Interviewer: The target is small ribosomal subunit protein uS19c from Crucihimalaya wallichii: MTRSLKKNPFVAKHLLRKIEKLNTKAEKEIIITWSRASTIIPTMIGHTIAIHNGREHLPVYIIDLMVGHKLGEFSPTINFRGHAKNDNRSRR

The starting design is a 68-residue minibinder: DWEEDRRQLIDDMKDLYDWARELIGDDSENLQELLAFIREVENDPDMSPVDIFKRFDELAEYIFEEIQ

The predicted pose of the binder on its target:
């Protein structure tokens, strides 16, 4: 299957609003976000999004191939798996 | 802007909470921890955006693992 969006992907609302605003104005400016958890959706294609990695915002140009992935996949660093796996906050 | 970054992070955590609760329910320990952290951040104006970001990234990873 080609890249398809889940019925209800997670996207931070401030990011959605910024993308919609820029698309309406037909402007391209760098969008600054902290949201690594947001899903890349088709309306983001052609924009440059600077995603925080724990030290700085790293700019990433969005292409069609990235749709469906999380922004954090393209700003790799600081995946904080440092807490023990026996952390009781993890339930099945 | 430090205050703007804090506000964006708080809003992002609330957005994830609202979205994920529809999938895994309010009784999830991971969601309860996220909600507790949101309240902690709201009550501690001195917590930096980087510190909020680090904890949020950890909590989000657990939540997405639970959804899988």
């Amino acid at each position: 299957m080609t890249r398809s969006l889940k019925k209800n992907p997670f996207v931070a609302k401030h990011l959605l609003r910024k993308i919609e605003k820029l698309n309406t104005k037909a402007e391209k400016e760098i969008i600054i976000t902290w949201s690594r958890a947001s899903t890349i959706i088709p309306t983001m294609i052609g924009h440059t999004i600077a995603i925080h990695n724990g030290r700085e915002h790293l700019p990433v140009y969005i292409i069609d191939l990235m749709v469906g992935h999380k922004l954090g996949e393209f700003s790799p660093t600081i995946n904080f798996r440092g807490h023990a796996k026996n952390d009781n906050r993890s339930r099945r | 802007d430090w205050e703007e970054d804090r506000r964006q992070l708080i809003d992002d955590m609330k957005d994830l909470y609202d979205w994920a609760r529809e999938l895994i329910g309010d009784d999830s320990e991971n969601l309860q921890e996220l909600l507790a952290f949101i309240r902690e951040v709201e009550n501690d104006p001195d917590m930096s955006p980087v510190d909020i970001f680090k904890r949020f990234d950890e909590l989000a990873e657990y939540i997405f693992e639970e959804i899988q």

Where do they meet?

Designer: The binder's first and third helices sit around target Trp34, reaching target Phe10 and His14 with the first helix, and Arg36 and His52 with the third. All structures and binding outcomes here are computed, with nothing measured in an experiment.

Interviewer: What consequence does E33Q+E61S have for binding?

Designer: Essentially none is predicted, so the starting design remains our reference, the best so far. Binder positions 33 and 61, in the second and third helices, make no lasting target contact before or after.

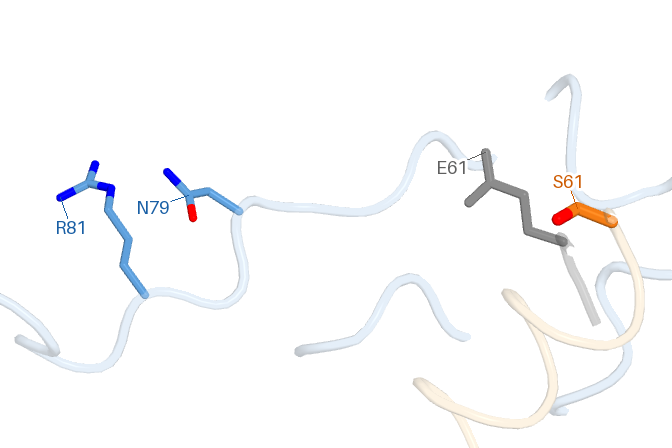
Binder replacement E61S, with the old side chain gray, the new one orange, and target Asn79 and Arg81 blue. Each close-up shows one of several predicted models, with close polar atoms joined by dashes; the text goes by what most predictions agree on, which may be fewer bonds.

Interviewer: Would D12L+Y62K strengthen the binder's grip?

Designer: No, the predicted grip weakens, and the pair is dropped. Binder Asp12, in the first helix, hydrogen-bonds to target His14. Leucine cannot, and lies against target Ala12, Trp34 and Ser35 instead. Binder position 62 stays off the interface, but either replacement could be responsible.

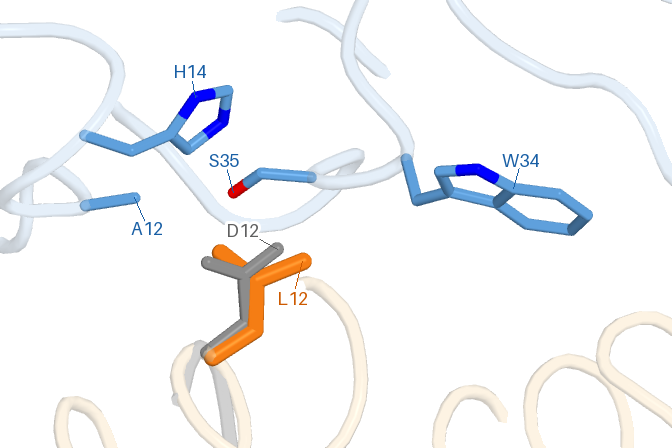
D12L with target Ala12, His14, Trp34 and Ser35.

Interviewer: Is Q8E+F53M an improvement or a regression?

Designer: A slight predicted improvement, and this mutant becomes the reference. In the first helix, Glu8 keeps glutamine's hydrogen bond to the target's Trp34 backbone, adds one to Thr33, and rests against Trp34. In the third, Met53 retains phenylalanine's contacts with target Trp34, Arg36, His52 and Gly54, though not Asn53. The extra bond or the more flexible hydrophobic side chain may help, but their effects aren't separated.

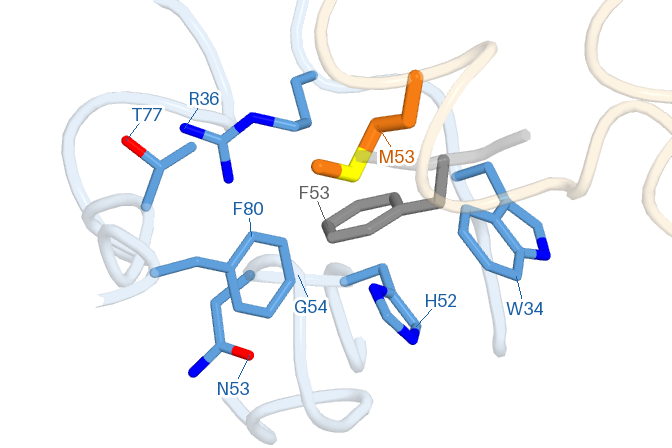
F53M among target Trp34, Arg36, His52, Asn53 and Gly54.

Interviewer: Is D11Y+M53I an upgrade or a downgrade?

Designer: A sideways move in the predictions, so the reference stands. Binder Tyr11 reaches target His14, where aspartate had no stable contact. Ile53, shorter and branched, keeps target Trp34 and Arg36 but loses His52 and Gly54. Gain and loss may cancel, or both may be small.

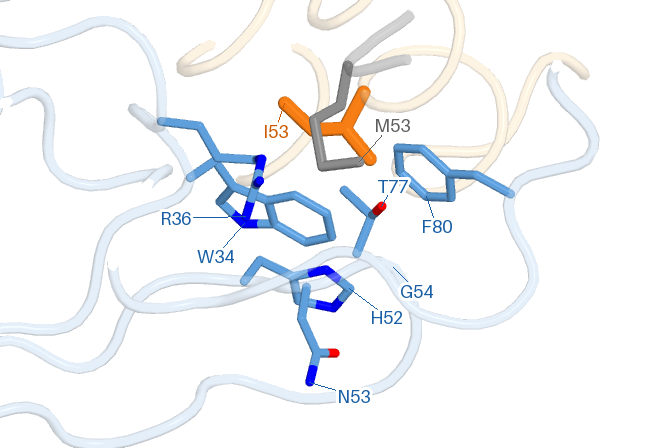
M53I beside target Trp34, Arg36, His52 and Gly54.

Interviewer: Would E8M be preferred over the reference?

Designer: No, the reference is predicted to bind better, and Glu8 stays. Methionine touches target His14 but gives up the hydrogen bonds to Thr33 and the Trp34 backbone, along with the packing against Trp34. As a lone replacement, it suggests that this stretch of the target prefers a polar partner.

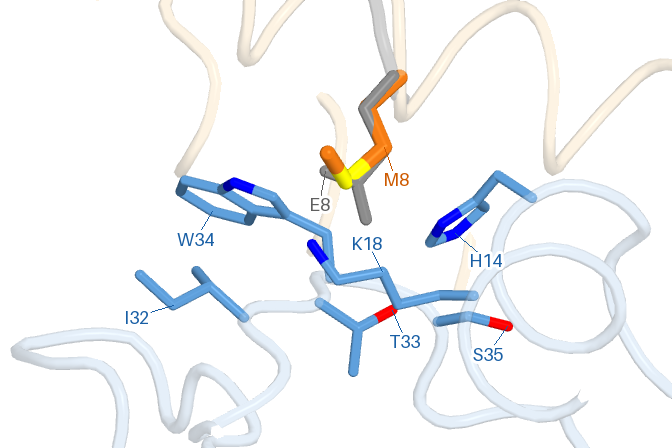
E8M with target His14, Thr33 and Trp34.

Interviewer: Would R55T+F64V help or hurt the interaction?

Designer: It is expected to hurt, and neither is kept. Binder Phe64, late in the third helix, lies against target Phe10, Ala37 and Lys70 in the reference, and the smaller valine holds none of them. Binder position 55 has no regular partner either way. Lost aromatic packing is the likelier cause, though it isn't isolated.

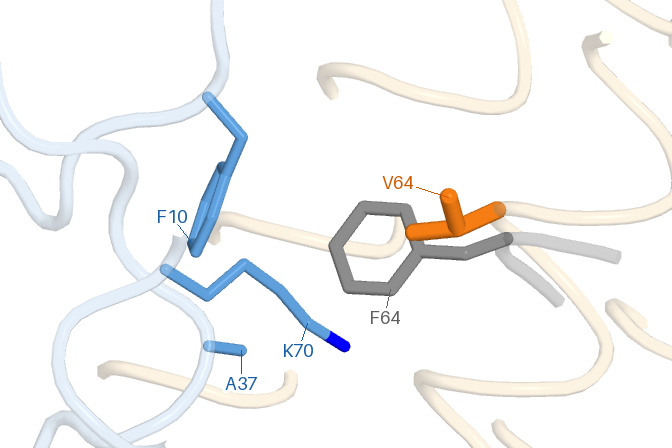
F64V with target Phe10, Ala37 and Lys70.

Interviewer: What does L23Y+E58H do to binding?

Designer: Predicted binding is about unchanged, and the reference stays. Binder Leu23 touches target Lys7, whereas tyrosine meets Lys6 and hydrogen-bonds to Asn8. Binder position 58 remains out of contact. The new bond to this target loop brings no evident net benefit.

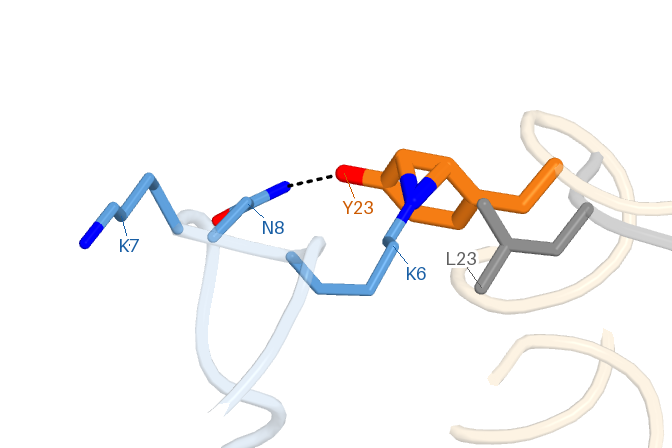
L23Y beside target Lys6, Lys7 and Asn8.

Interviewer: Would K54N tighten the hold on the target?

Designer: No, modelled binding stays roughly where it was, so Lys54 remains. That third-helix lysine only grazes target Ile78, while asparagine hydrogen-bonds to the backbone of target Asn79. Such a bond may do little more than replace one to water.

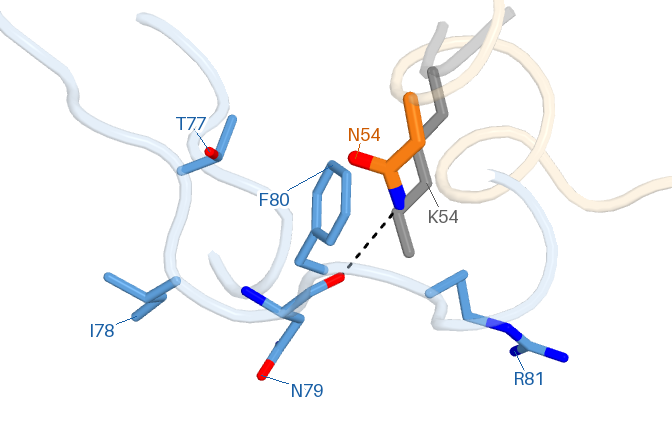
K54N with target Ile78, Asn79 and Phe80.

Interviewer: Does P49S+M53H improve on the reference or fall behind it?

Designer: It falls far behind in the predictions and is discarded. Binder Pro49 rests on target Trp34, and serine trades that for a hydrogen bond to the target's Gly54 backbone. Binder His53 keeps methionine's neighbours and adds a bond to target His52. Meanwhile, binder Asp5 and Glu8 lose their hydrogen bonds to the target's Thr33 and Trp34 stretch. More polar residues here may unsettle the whole fit around Trp34, but neither replacement can be blamed alone.

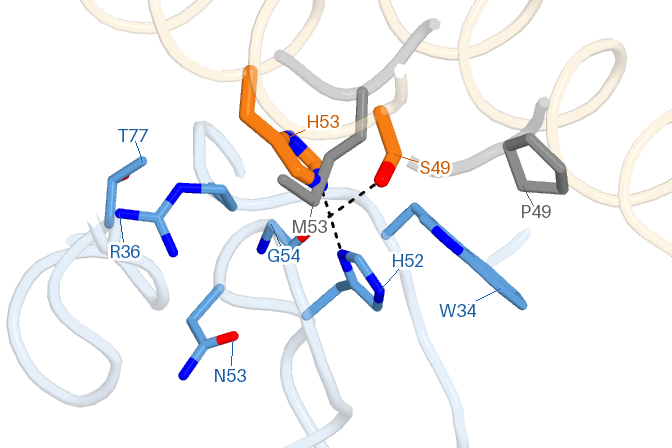
P49S+M53H with target Trp34, Arg36, His52 and Gly54.

Interviewer: For binding, is W19Y+D57E an upgrade or a downgrade?

Designer: A slight computed upgrade, making it the new reference. Tyr19, in the first helix, keeps tryptophan's hydrogen bond to the target's Asn8 backbone and its packing with Pro9 and Phe10, and also leans on Asn8. Glu57, in the third, preserves aspartate's salt bridge and packing with target Arg36. This mutant alone can't tell us which matters.

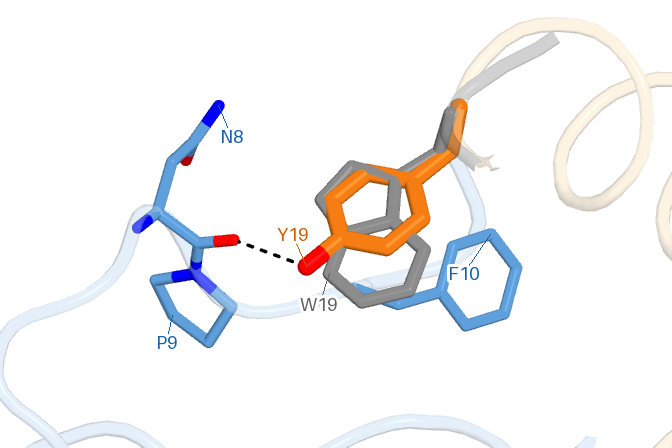
W19Y against target Asn8, Pro9 and Phe10.

Interviewer: Would D26E+K54N be preferred for engaging the target?

Designer: No, neither it nor the reference is predicted to bind better, so nothing carries forward. Binder position 26 sits in a loop without a target partner. At binder position 54, a faint touch on target Asn79 and Phe80 becomes a faint touch on Arg81.

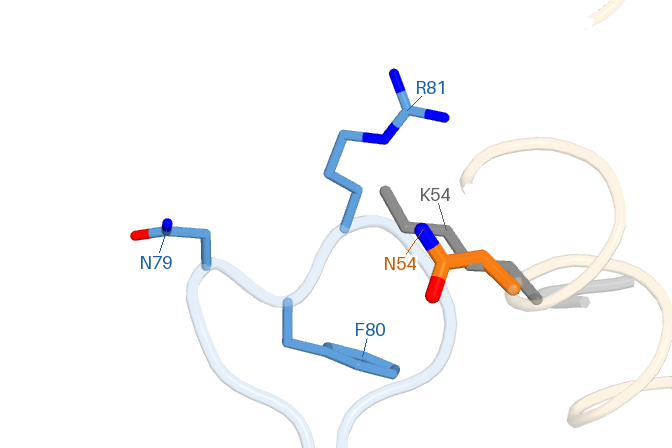
K54N near target Asn79, Phe80 and Arg81.

Interviewer: Does D12T+V50Y help or hurt?

Designer: It probably hurts, though the prediction is uncertain, and the reference stands. Binder Thr12 loses aspartate's bond to target His14, bonding to Ser35 and touching Phe10 and Ala12 instead. Binder Tyr50 keeps target Gly54 but exchanges valine's contact with Trp34 for one with Phe80. Either shift could carry a cost.

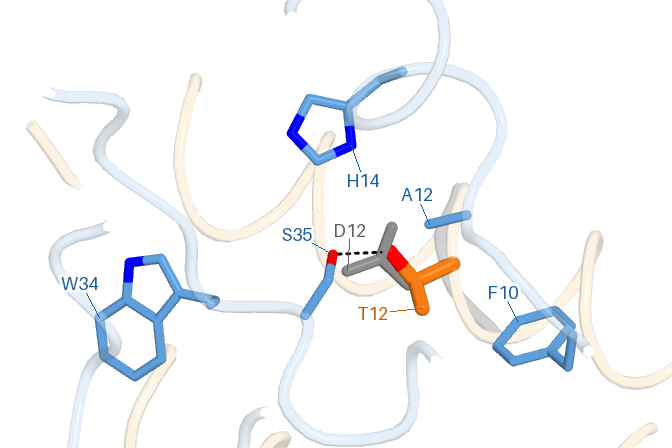
D12T with target Phe10, Ala12, His14 and Ser35.

Interviewer: What consequence does D12Y+K54W have?

Designer: Hardly any for predicted binding, so it isn't adopted. Binder Tyr12 leaves target His14, spreads across Phe10, Ala12, Trp34, Ser35 and Ala37, and hydrogen-bonds to the backbone of Arg36 and Ala37. Binder Trp54 goes well beyond lysine's light contact, meeting target Thr77 and Phe80 and bonding to His83. Binder Glu8 does lose its bond to target Thr33, but the contacts don't really explain why so much new packing yields so little.

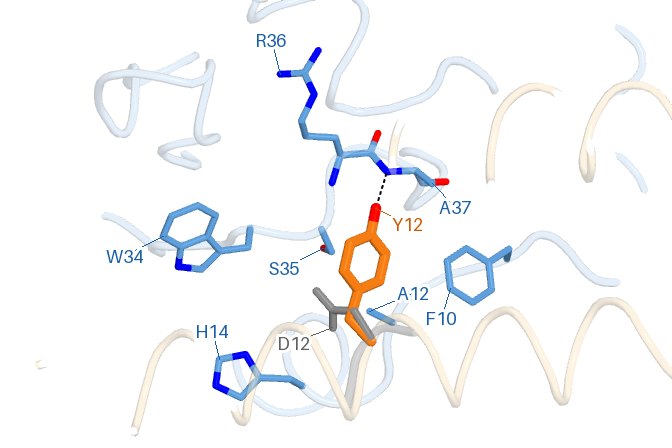
D12Y among target Phe10, Ala12, His14, Trp34, Ser35, Arg36 and Ala37.

Interviewer: Would Y19W strengthen the grip?

Designer: No, it probably weakens the modelled grip, so Tyr19 stays. Both rings bond to the target's Asn8 backbone and lie against Asn8, Pro9 and Phe10, so the local contacts offer no explanation. Farther along the helix, target His14 switches from binder Glu8 and Asp12 to Asp11. This reversal tentatively points to tyrosine as the source of the earlier gain.

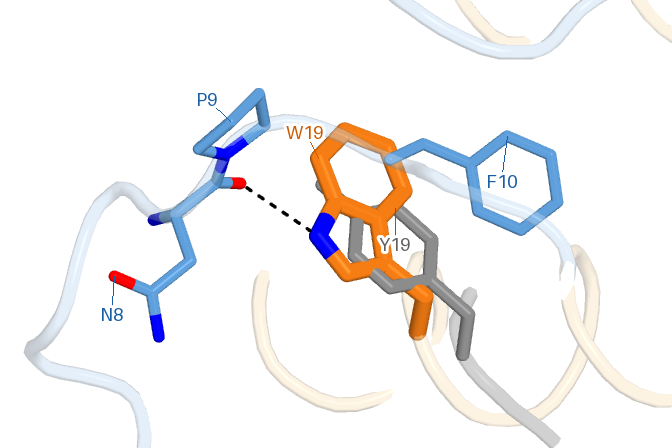
Y19W with target Asn8, Pro9 and Phe10.

Interviewer: Is E57D an improvement or a regression?

Designer: Neither; it is predicted to perform on par, and Glu57 is retained. Both acids form the salt bridge with target Arg36, and aspartate adds a hydrogen bond to target Thr77. Side-chain length seems to matter little here, which also fits tyrosine having supplied that gain.

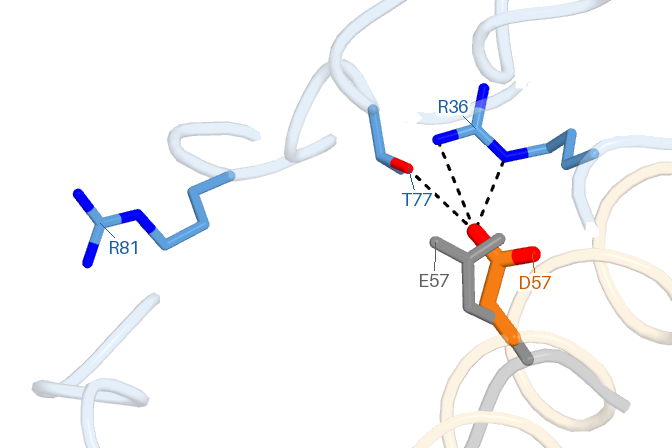
E57D with target Arg36, Thr77 and Arg81.

Interviewer: Is F56Y an upgrade or a downgrade?

Designer: A predicted upgrade, and it becomes the reference. Binder Phe56, in the third helix, has no persistent target contact, and tyrosine only brushes target Phe10 and Ala37. Elsewhere, binder Asp12 gains a hydrogen bond to target Ser35. The added hydroxyl may subtly adjust how the helices sit, but such light contacts don't fully account for the result.

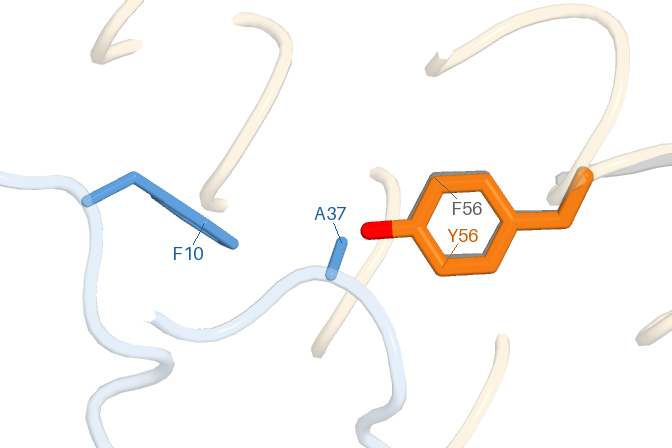
F56Y near target Phe10 and Ala37.

Interviewer: Which design is best overall?

Designer: That mutant, which carries Q8E+W19Y+F53M+F56Y+D57E. It is predicted to bind far better than the start, and its interface is modelled with confidence. Its sequence is: DWEEDRRELIDDMKDLYDYARELIGDDSENLQELLAFIREVENDPDMSPVDIMKRYEELAEYIFEEIQ

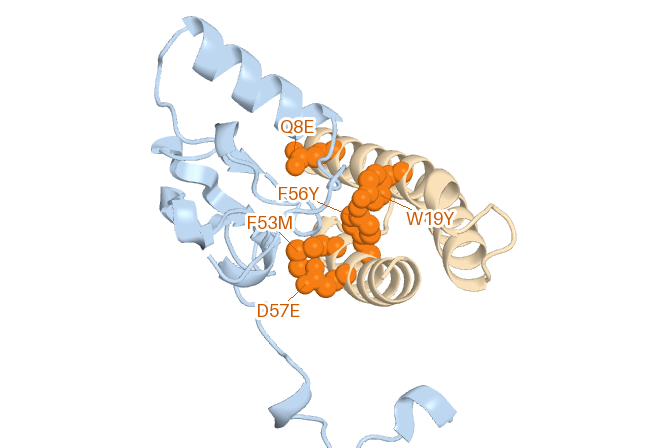
The final complex, with the target pale blue, the binder pale orange, and side chains that differ from the start as orange spheres.

Interviewer: What does this target want from a binder?

Designer: The predictions favor surrounding target Trp34 with two kinds of chemistry. Binder Leu9, Pro49, Val50 and Met53 supply nonpolar packing, while Asp5 and Glu8 supply hydrogen bonds, with Glu8 also reaching target Thr33. Around target Phe10, the favored design has Asp15, Leu16, Tyr19 and the large ring of Phe64, with tyrosine preferred over phenylalanine at binder position 56. Either acid at binder position 57 suits target Arg36. Binder Asp12 is a reasonable partner for target His14 and Ser35, although a mutant with tyrosine there holds level.

The predictions argue against methionine at binder position 8. From paired replacements, they also caution against shrinking Phe64, placing leucine or threonine at 12 and, most strongly, making 49 and 53 polar together. Extra contacts from binder positions 11, 23 and 54 bring no evident net gain, so the predictions favor preserving the fit around target Trp34 and Phe10 over simply touching more of the target.